# Reviewing a minibinder against NADH-quinone oxidoreductase subunit C

An arginine projects from a strand in the binding site of NADH-quinone oxidoreductase subunit C from Chloroflexota, just ahead of a run of mostly hydrophobic residues. A 63-residue minibinder meets this surface with two helices and the loop between them. All structures here are predictions, and each outcome is computed from the modelled interface rather than measured.

Target sequence: MTTRGTSNGEAEPSGQGGKAAPAKRHEPEVPRAAVALPAEGVVLAERLSETLDSHDIEFGAAIDEVVCTVPADRLIDICQQLKDDPEFGFTYLRLLTVVDYLEQDGEFEVVYHLFSLANHHKMVVKTRIPERGASLPSVTGVWRGADWYEREMHDLFGVVFDGHPDLSPLVLPDDFEGFPGRKSYPLNDYGEW

Starting binder: MEGMTLDQKYYHLRADDIDYRRLHILFIENGESEYMVDLYGRRHARAKRLYLKVKAEWDAANA

Backbone model:
Amino acid sequence: MTTRGTSNGEAEPSGQGGKAAPAKRHEPEVPRAAVALPAEGVVLAERLSETLDSHDIEFGAAIDEVVCTVPADRLIDICQQLKDDPEFGFTYLRLLTVVDYLEQDGEFEVVYHLFSLANHHKMVVKTRIPERGASLPSVTGVWRGADWYEREMHDLFGVVFDGHPDLSPLVLPDDFEGFPGRKSYPLNDYGEW
Amino acid sequence: MEGMTLDQKYYHLRADDIDYRRLHILFIENGESEYMVDLYGRRHARAKRLYLKVKAEWDAANA
């Protein structure tokens, strides 16, 4: 079992930058995520890799779901294609949340769980944004169901969803201070007075 | 679930139960805020109840 997104591969061992950049692996005929996926997920990942402009999309798996990590500036175009292309048909946004990687990477990870009613498929789209100026384009133009989730994440993390019609507070009181979704929000420290 | 067949509801709610459980576990393991851990714990509990209800209907229809 491989733990995603933590110690591995990332920056820290800064000295590793010298591993041979996988220069040759850019022919993404077989996504690396295929190892963890069931057969229908492997097929979906292959079709996504072949059909999307996937040169800057990282394919992965979360147990049994295809995961596409996309650059923030390609989020809307990719989401629109995932919804509109009948081969994919991801017409339903099942949930939207934010994961706090501020301490590790200075970033939020925004996570979209998608479902295709017509094709009975599910997948995950992820993108990373820096804390400073934390913003993404709203996907309410792709899925109206995003409206409430984006307001919720704005309240809880302070992420601004550009183009959202109304980011006024939804789940928090109007006079609430701070972003209680963030790890940095004061913890209950019962031993320290 | 407007317009969904029983099979579509079953797979949709099964996916929700799985996803909320995984997110709740992830949030605990990542040390996410108390707010988010509690939120996803409550969301998972609800998703599980809905899934168990539709699973009973689905099992009966496929018996």

At the start, D16 and D19 on the binder's first helix form salt bridges with that arginine, target R94. Each design below edits the working design, meaning the best one so far.

## 1. E to Q at position 34

Changing E to Q at position 34 is computed to be neutral. On the binder's second helix, E34 has no steady target contact, while the uncharged Q34 rests against target L187 and Y190. The added packing brings no clear benefit, so the starting binder remains the working design.

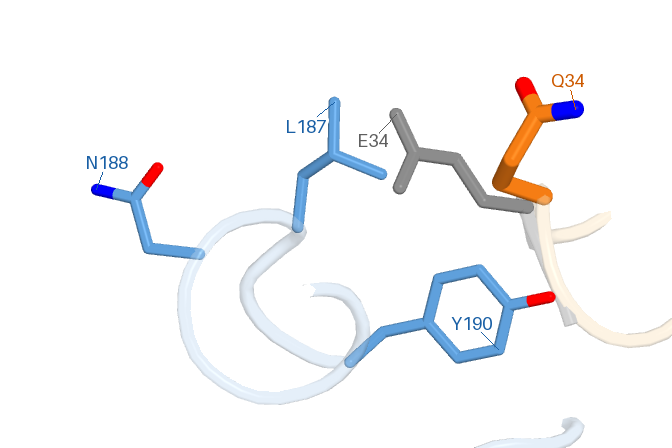
E to Q at position 34, with the old side chain gray, the new one orange, and target L187, N188 and Y190 blue. Here and below, any dashes link polar atoms that lie close in one sampled model; some don't hold up in repeat predictions, and the text doesn't count them.

## 2. Y to F at position 20

The edit of Y to F at position 20 is computed to be unfavorable and is dropped. Either ring reaches from the first helix to target L95. The missing hydroxyl may matter, but it has no identified hydrogen bond to the target, so the contacts leave the loss unexplained.

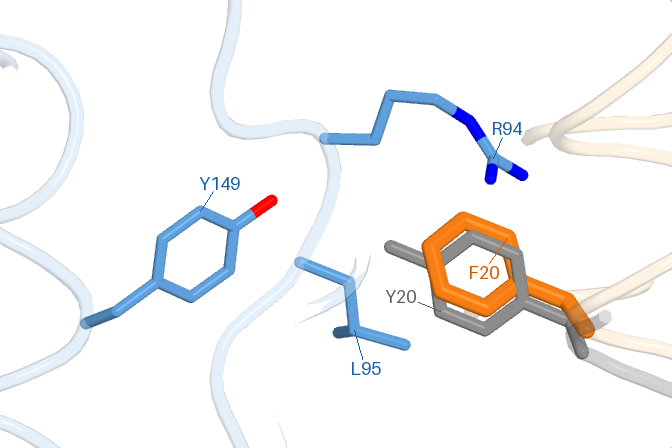
Y to F at position 20, beside target R94, L95 and Y149.

## 3. Q to V at position 8 and F to W at position 27

Together, Q to V at position 8 and F to W at position 27 are computed to be strongly unfavorable. In the working design's first helix, Q8 grazes target L117 and H120, and F27 lies against target V99. The edited binder cannot be placed reliably and is discarded. The larger indole may crowd the target strand, but either edit could be responsible.

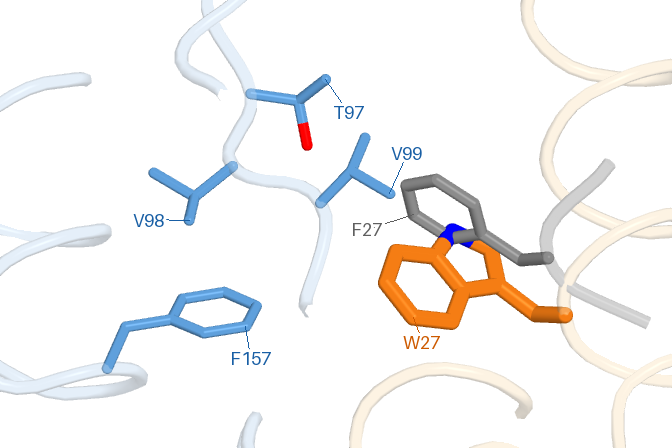
F to W at position 27, with target T97, V98, V99 and F157.

## 4. E to M at position 34

With E to M at position 34, the computed result is essentially unchanged. Unlike the glutamate, M34 contacts target L187 and Y190, and its backbone hydrogen-bonds to Y190. Binder Y35 also reaches target W193. As with glutamine, extra contact near the target's C-terminus seems to count for little, and the edit is not kept.

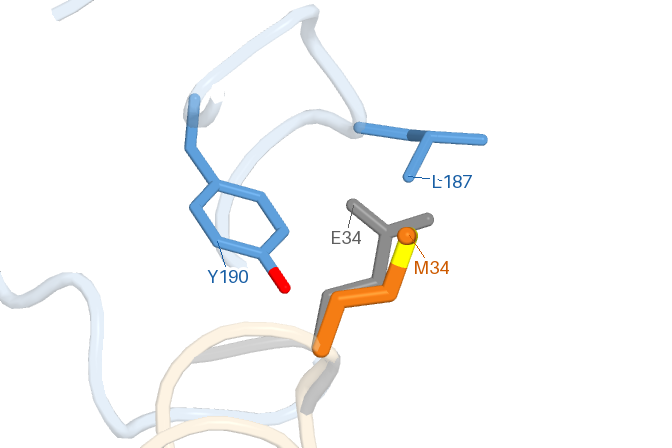
E to M at position 34 near target L187 and Y190, with the old binder laid onto the new pose.

## 5. Y to M at position 20

Going from Y to M at position 20 is computed to be unfavorable. M20 preserves the contact with target L95, and binder Y40 now touches L95 too. Since phenylalanine also falls short, hydrophobic contact alone appears insufficient, and tyrosine's combination of ring and polar tip may suit this spot. Y20 stays.

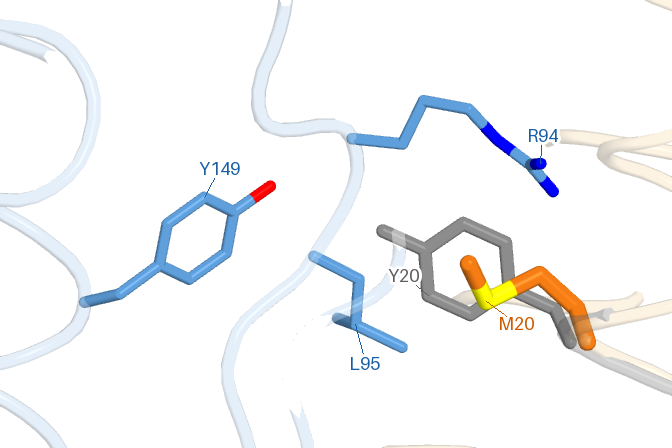
Y to M at position 20, alongside target R94, L95 and Y149.

## 6. E to K at position 32

The charge reversal of E to K at position 32 is computed to be unfavorable. From the connecting loop, E32 forms a salt bridge with target K183 and a hydrogen bond to the backbone of target D100. K32 loses both and hardly meets K183, plausibly because the positive charges repel. Binder D19 also loses its salt bridge to target K122. The edit is set aside.

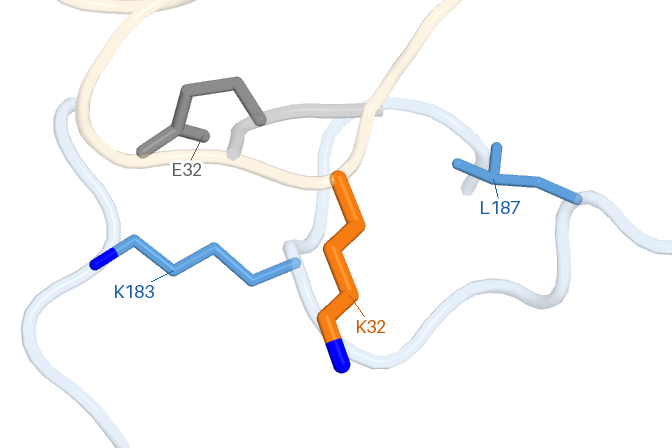
E to K at position 32 near target K183 and L187, with the old binder superimposed on the new pose.

## 7. R to K at position 22

Editing R to K at position 22 is computed to be neutral. On the first helix, R22 leans on target I63 and pairs with target D64 and E65. Lysine gives up the I63 contact but retains both salt bridges, suggesting that charge matters more here than shape. The working design keeps R22.

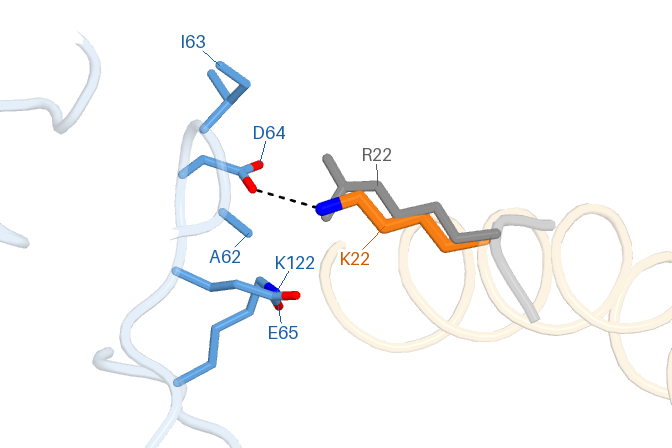
R to K at position 22, facing target I63, D64, E65 and K122.

## 8. A to E at position 15

A to E at position 15 makes no appreciable computed difference. E15 retains alanine's backbone hydrogen bond to target R94, adds packing against it, and forms a salt bridge with target K122. Binder H12, a turn away on the first helix, gains hydrogen bonds to R94. The cost of stripping water from a carboxylate may offset these gains, and A15 remains.

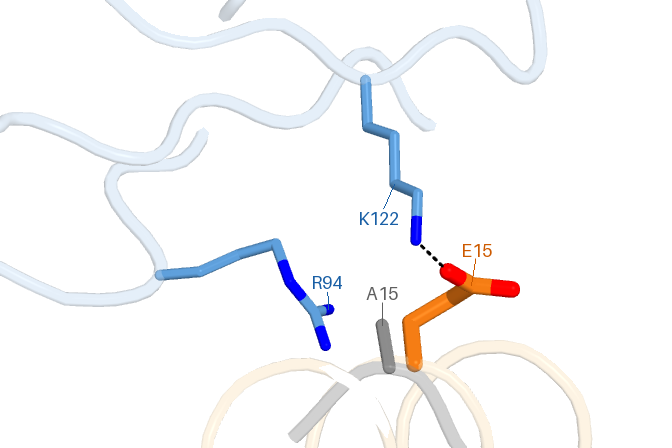
A to E at position 15, with target R94 and K122.

## 9. R to K at position 22 and L to M at position 50

Combining R to K at position 22 with L to M at position 50 is computed to be neutral. This time K22 keeps the contact with target I63 and the salt bridge to D64, but lacks the one to E65. Position 50, on the second helix, makes no consistent target contact with either side chain. Neither edit is carried forward.

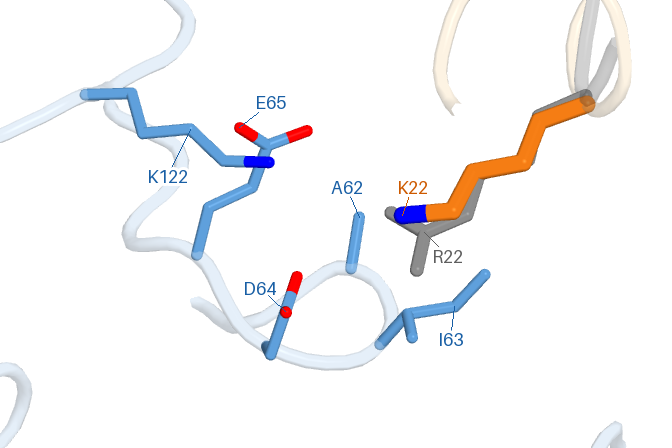
R to K at position 22, among target A62, I63, D64, E65 and K122.

## 10. E to S at position 32

Changing E to S at position 32 is computed to be favorable. Serine surrenders the glutamate's bonds to target K183 and the D100 backbone, but binder N30 now hydrogen-bonds to both, and binder L26 settles against target V99. A small, uncharged residue may let its neighbors approach the target, a compensation not seen with the long, positive lysine. This becomes the working design.

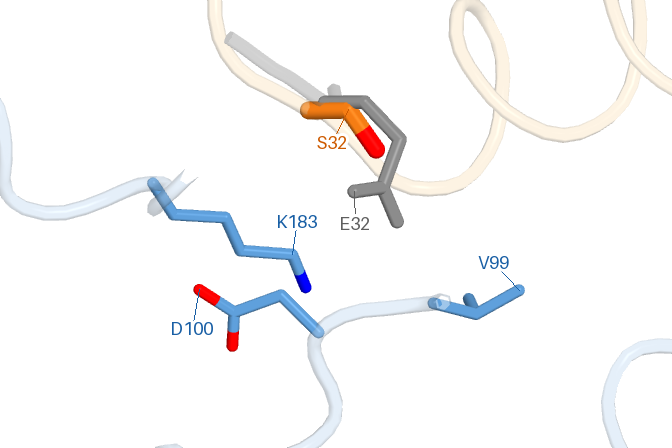
E to S at position 32, near target V99, D100 and K183.

## 11. M to F at position 4 and E to K at position 34

The pair of M to F at position 4 and E to K at position 34 is computed to be favorable, and both edits are kept. In the N-terminal loop, M4 touches only target L117, whereas the aromatic F4 also reaches target Y92. E34 by now rests on target L187, and K34 does the same. The added aromatic contact is a plausible cause, but no design separates the two edits.

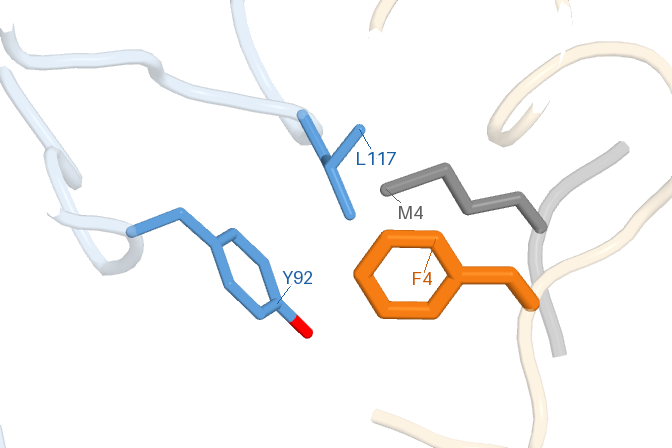
M to F at position 4, with target Y92 and L117.

## 12. R to K at position 43

The design with R to K at position 43 is computed to be level with the working design. Both side chains form a salt bridge from the second helix to target E152, so either positive group seems adequate. R43 is retained.

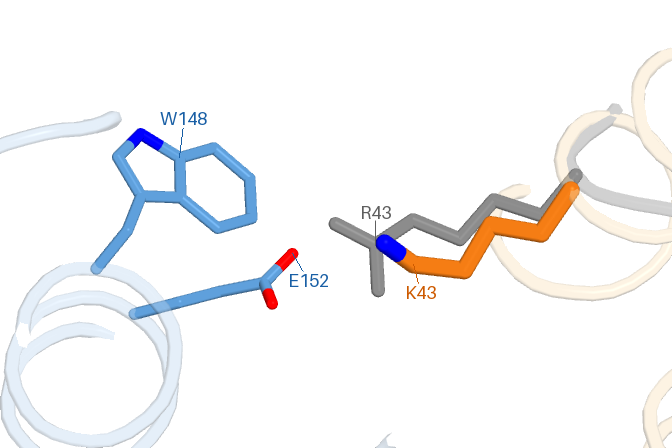
R to K at position 43, beside target W148 and E152.

## 13. L to Y at position 39

L to Y at position 39 is computed to be highly unfavorable. On the second helix, L39 only brushes target E152 and L156, while Y39 presses against E152 and hydrogen-bonds to it. The binder shifts, with Q8 bonding to the target L117 backbone and M36 meeting target L156. However, binder A15 loses its backbone bond to target R94, and binder D19 loses its packing on target H113 and its salt bridge to K122. The bulky ring may lever the first helix out of position, and the edit is dropped.

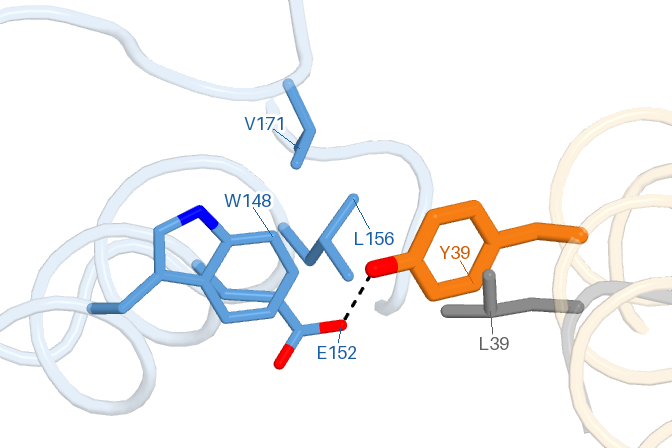
L to Y at position 39, with target W148, E152, L156 and V171.

## 14. H to V at position 12

The edit of H to V at position 12 is computed to be favorable and joins the working design. Beforehand, H12 lies against target R94. With valine the pose adjusts, and V12 nestles against target Y92 and F115. A compact nonpolar side chain probably suits these rings better than the more polar histidine.

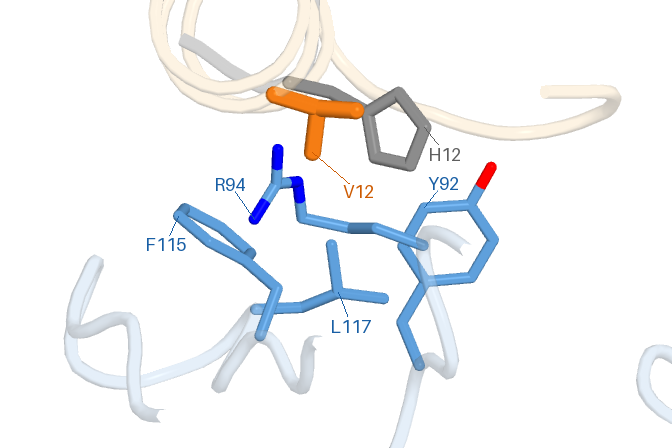
H to V at position 12, among target Y92, R94, F115 and L117.

## 15. R to Q at position 22

Going from R to Q at position 22 is computed to be strongly unfavorable. No dependable pose emerges, so the new contacts are unknown. Glutamine cannot replace arginine's salt bridges to target D64 and E65, and because lysine is tolerated, the lost charge is the likely cause. R22 stays.

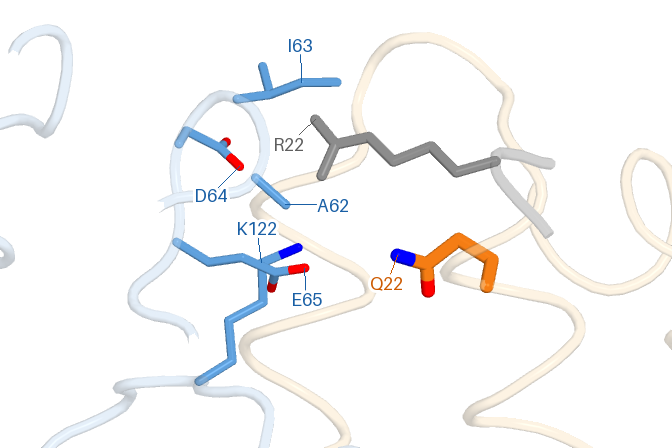
R to Q at position 22 near target I63, D64, E65 and K122, with the variant laid onto the earlier pose.

## 16. S to T at position 33

S to T at position 33 is computed to be unfavorable by a wide margin. In the connecting loop, S33 sits against target G181 and hydrogen-bonds to the backbones of P180 and G181. Threonine's extra methyl may not fit, though the prediction is too uncertain to show a clash. The edit is discarded.

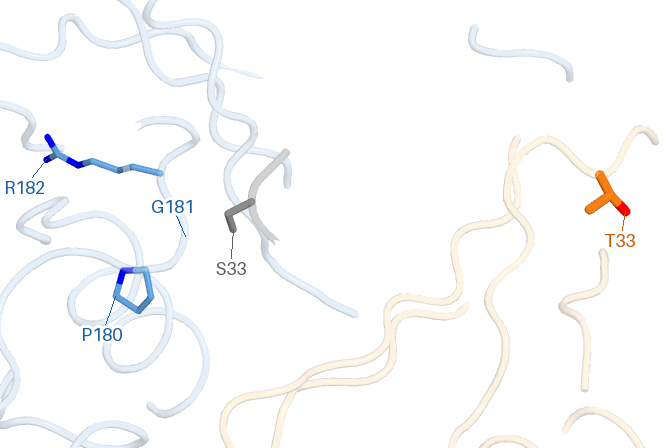
S to T at position 33 near target P180, G181 and R182, with the variant superimposed on the earlier pose.

## The resulting binder

Design 14 is the best overall, and its confidently modelled interface is computed to be far more favorable than the starting one. It carries M to F at position 4, H to V at position 12, E to S at position 32 and E to K at position 34.

Final binder: MEGFTLDQKYYVLRADDIDYRRLHILFIENGSSKYMVDLYGRRHARAKRLYLKVKAEWDAANA

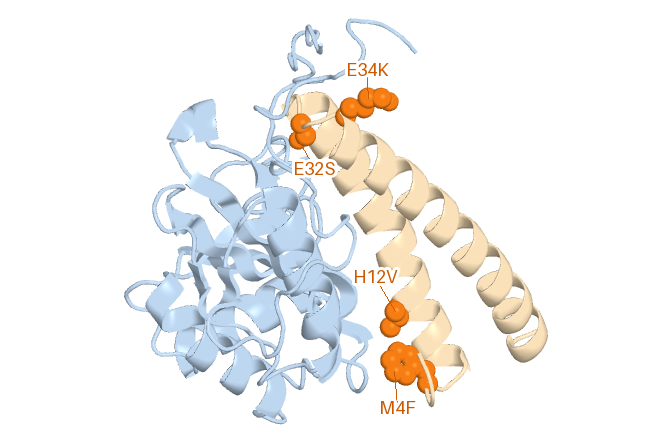
The whole final complex, with the target pale blue, the binder pale orange, and side chains that differ from the start as orange spheres.

## What this target wants

The predictions favor a first helix with complementary charges: binder D16 and D19 at target R94, and R or K at position 22 for target D64 and E65. Around these they favor hydrophobic packing, with binder F4 and V12 on the target patch of Y92, F115 and L117, and tyrosine at position 20 on target L95. Binder L23, L26 and F27 continue along that strand, though none is tested alone.

In the binder's loop, the predictions favor serine at positions 32 and 33, with N30 bonding to target D100 and K183. On the second helix, Y35 and M36 cover target L156 and F157, Y40 hydrogen-bonds to target T97, and a positive residue at position 43 meets target E152. Position 34 tolerates varied side chains.

The models argue against removing the charge at binder position 22, placing lysine at 32, branching at 33, or introducing a bulky ring at 39, and against combining V8 with W27. Added contacts alone do not ensure better predicted binding, especially when those around target R94 and K122 are disturbed.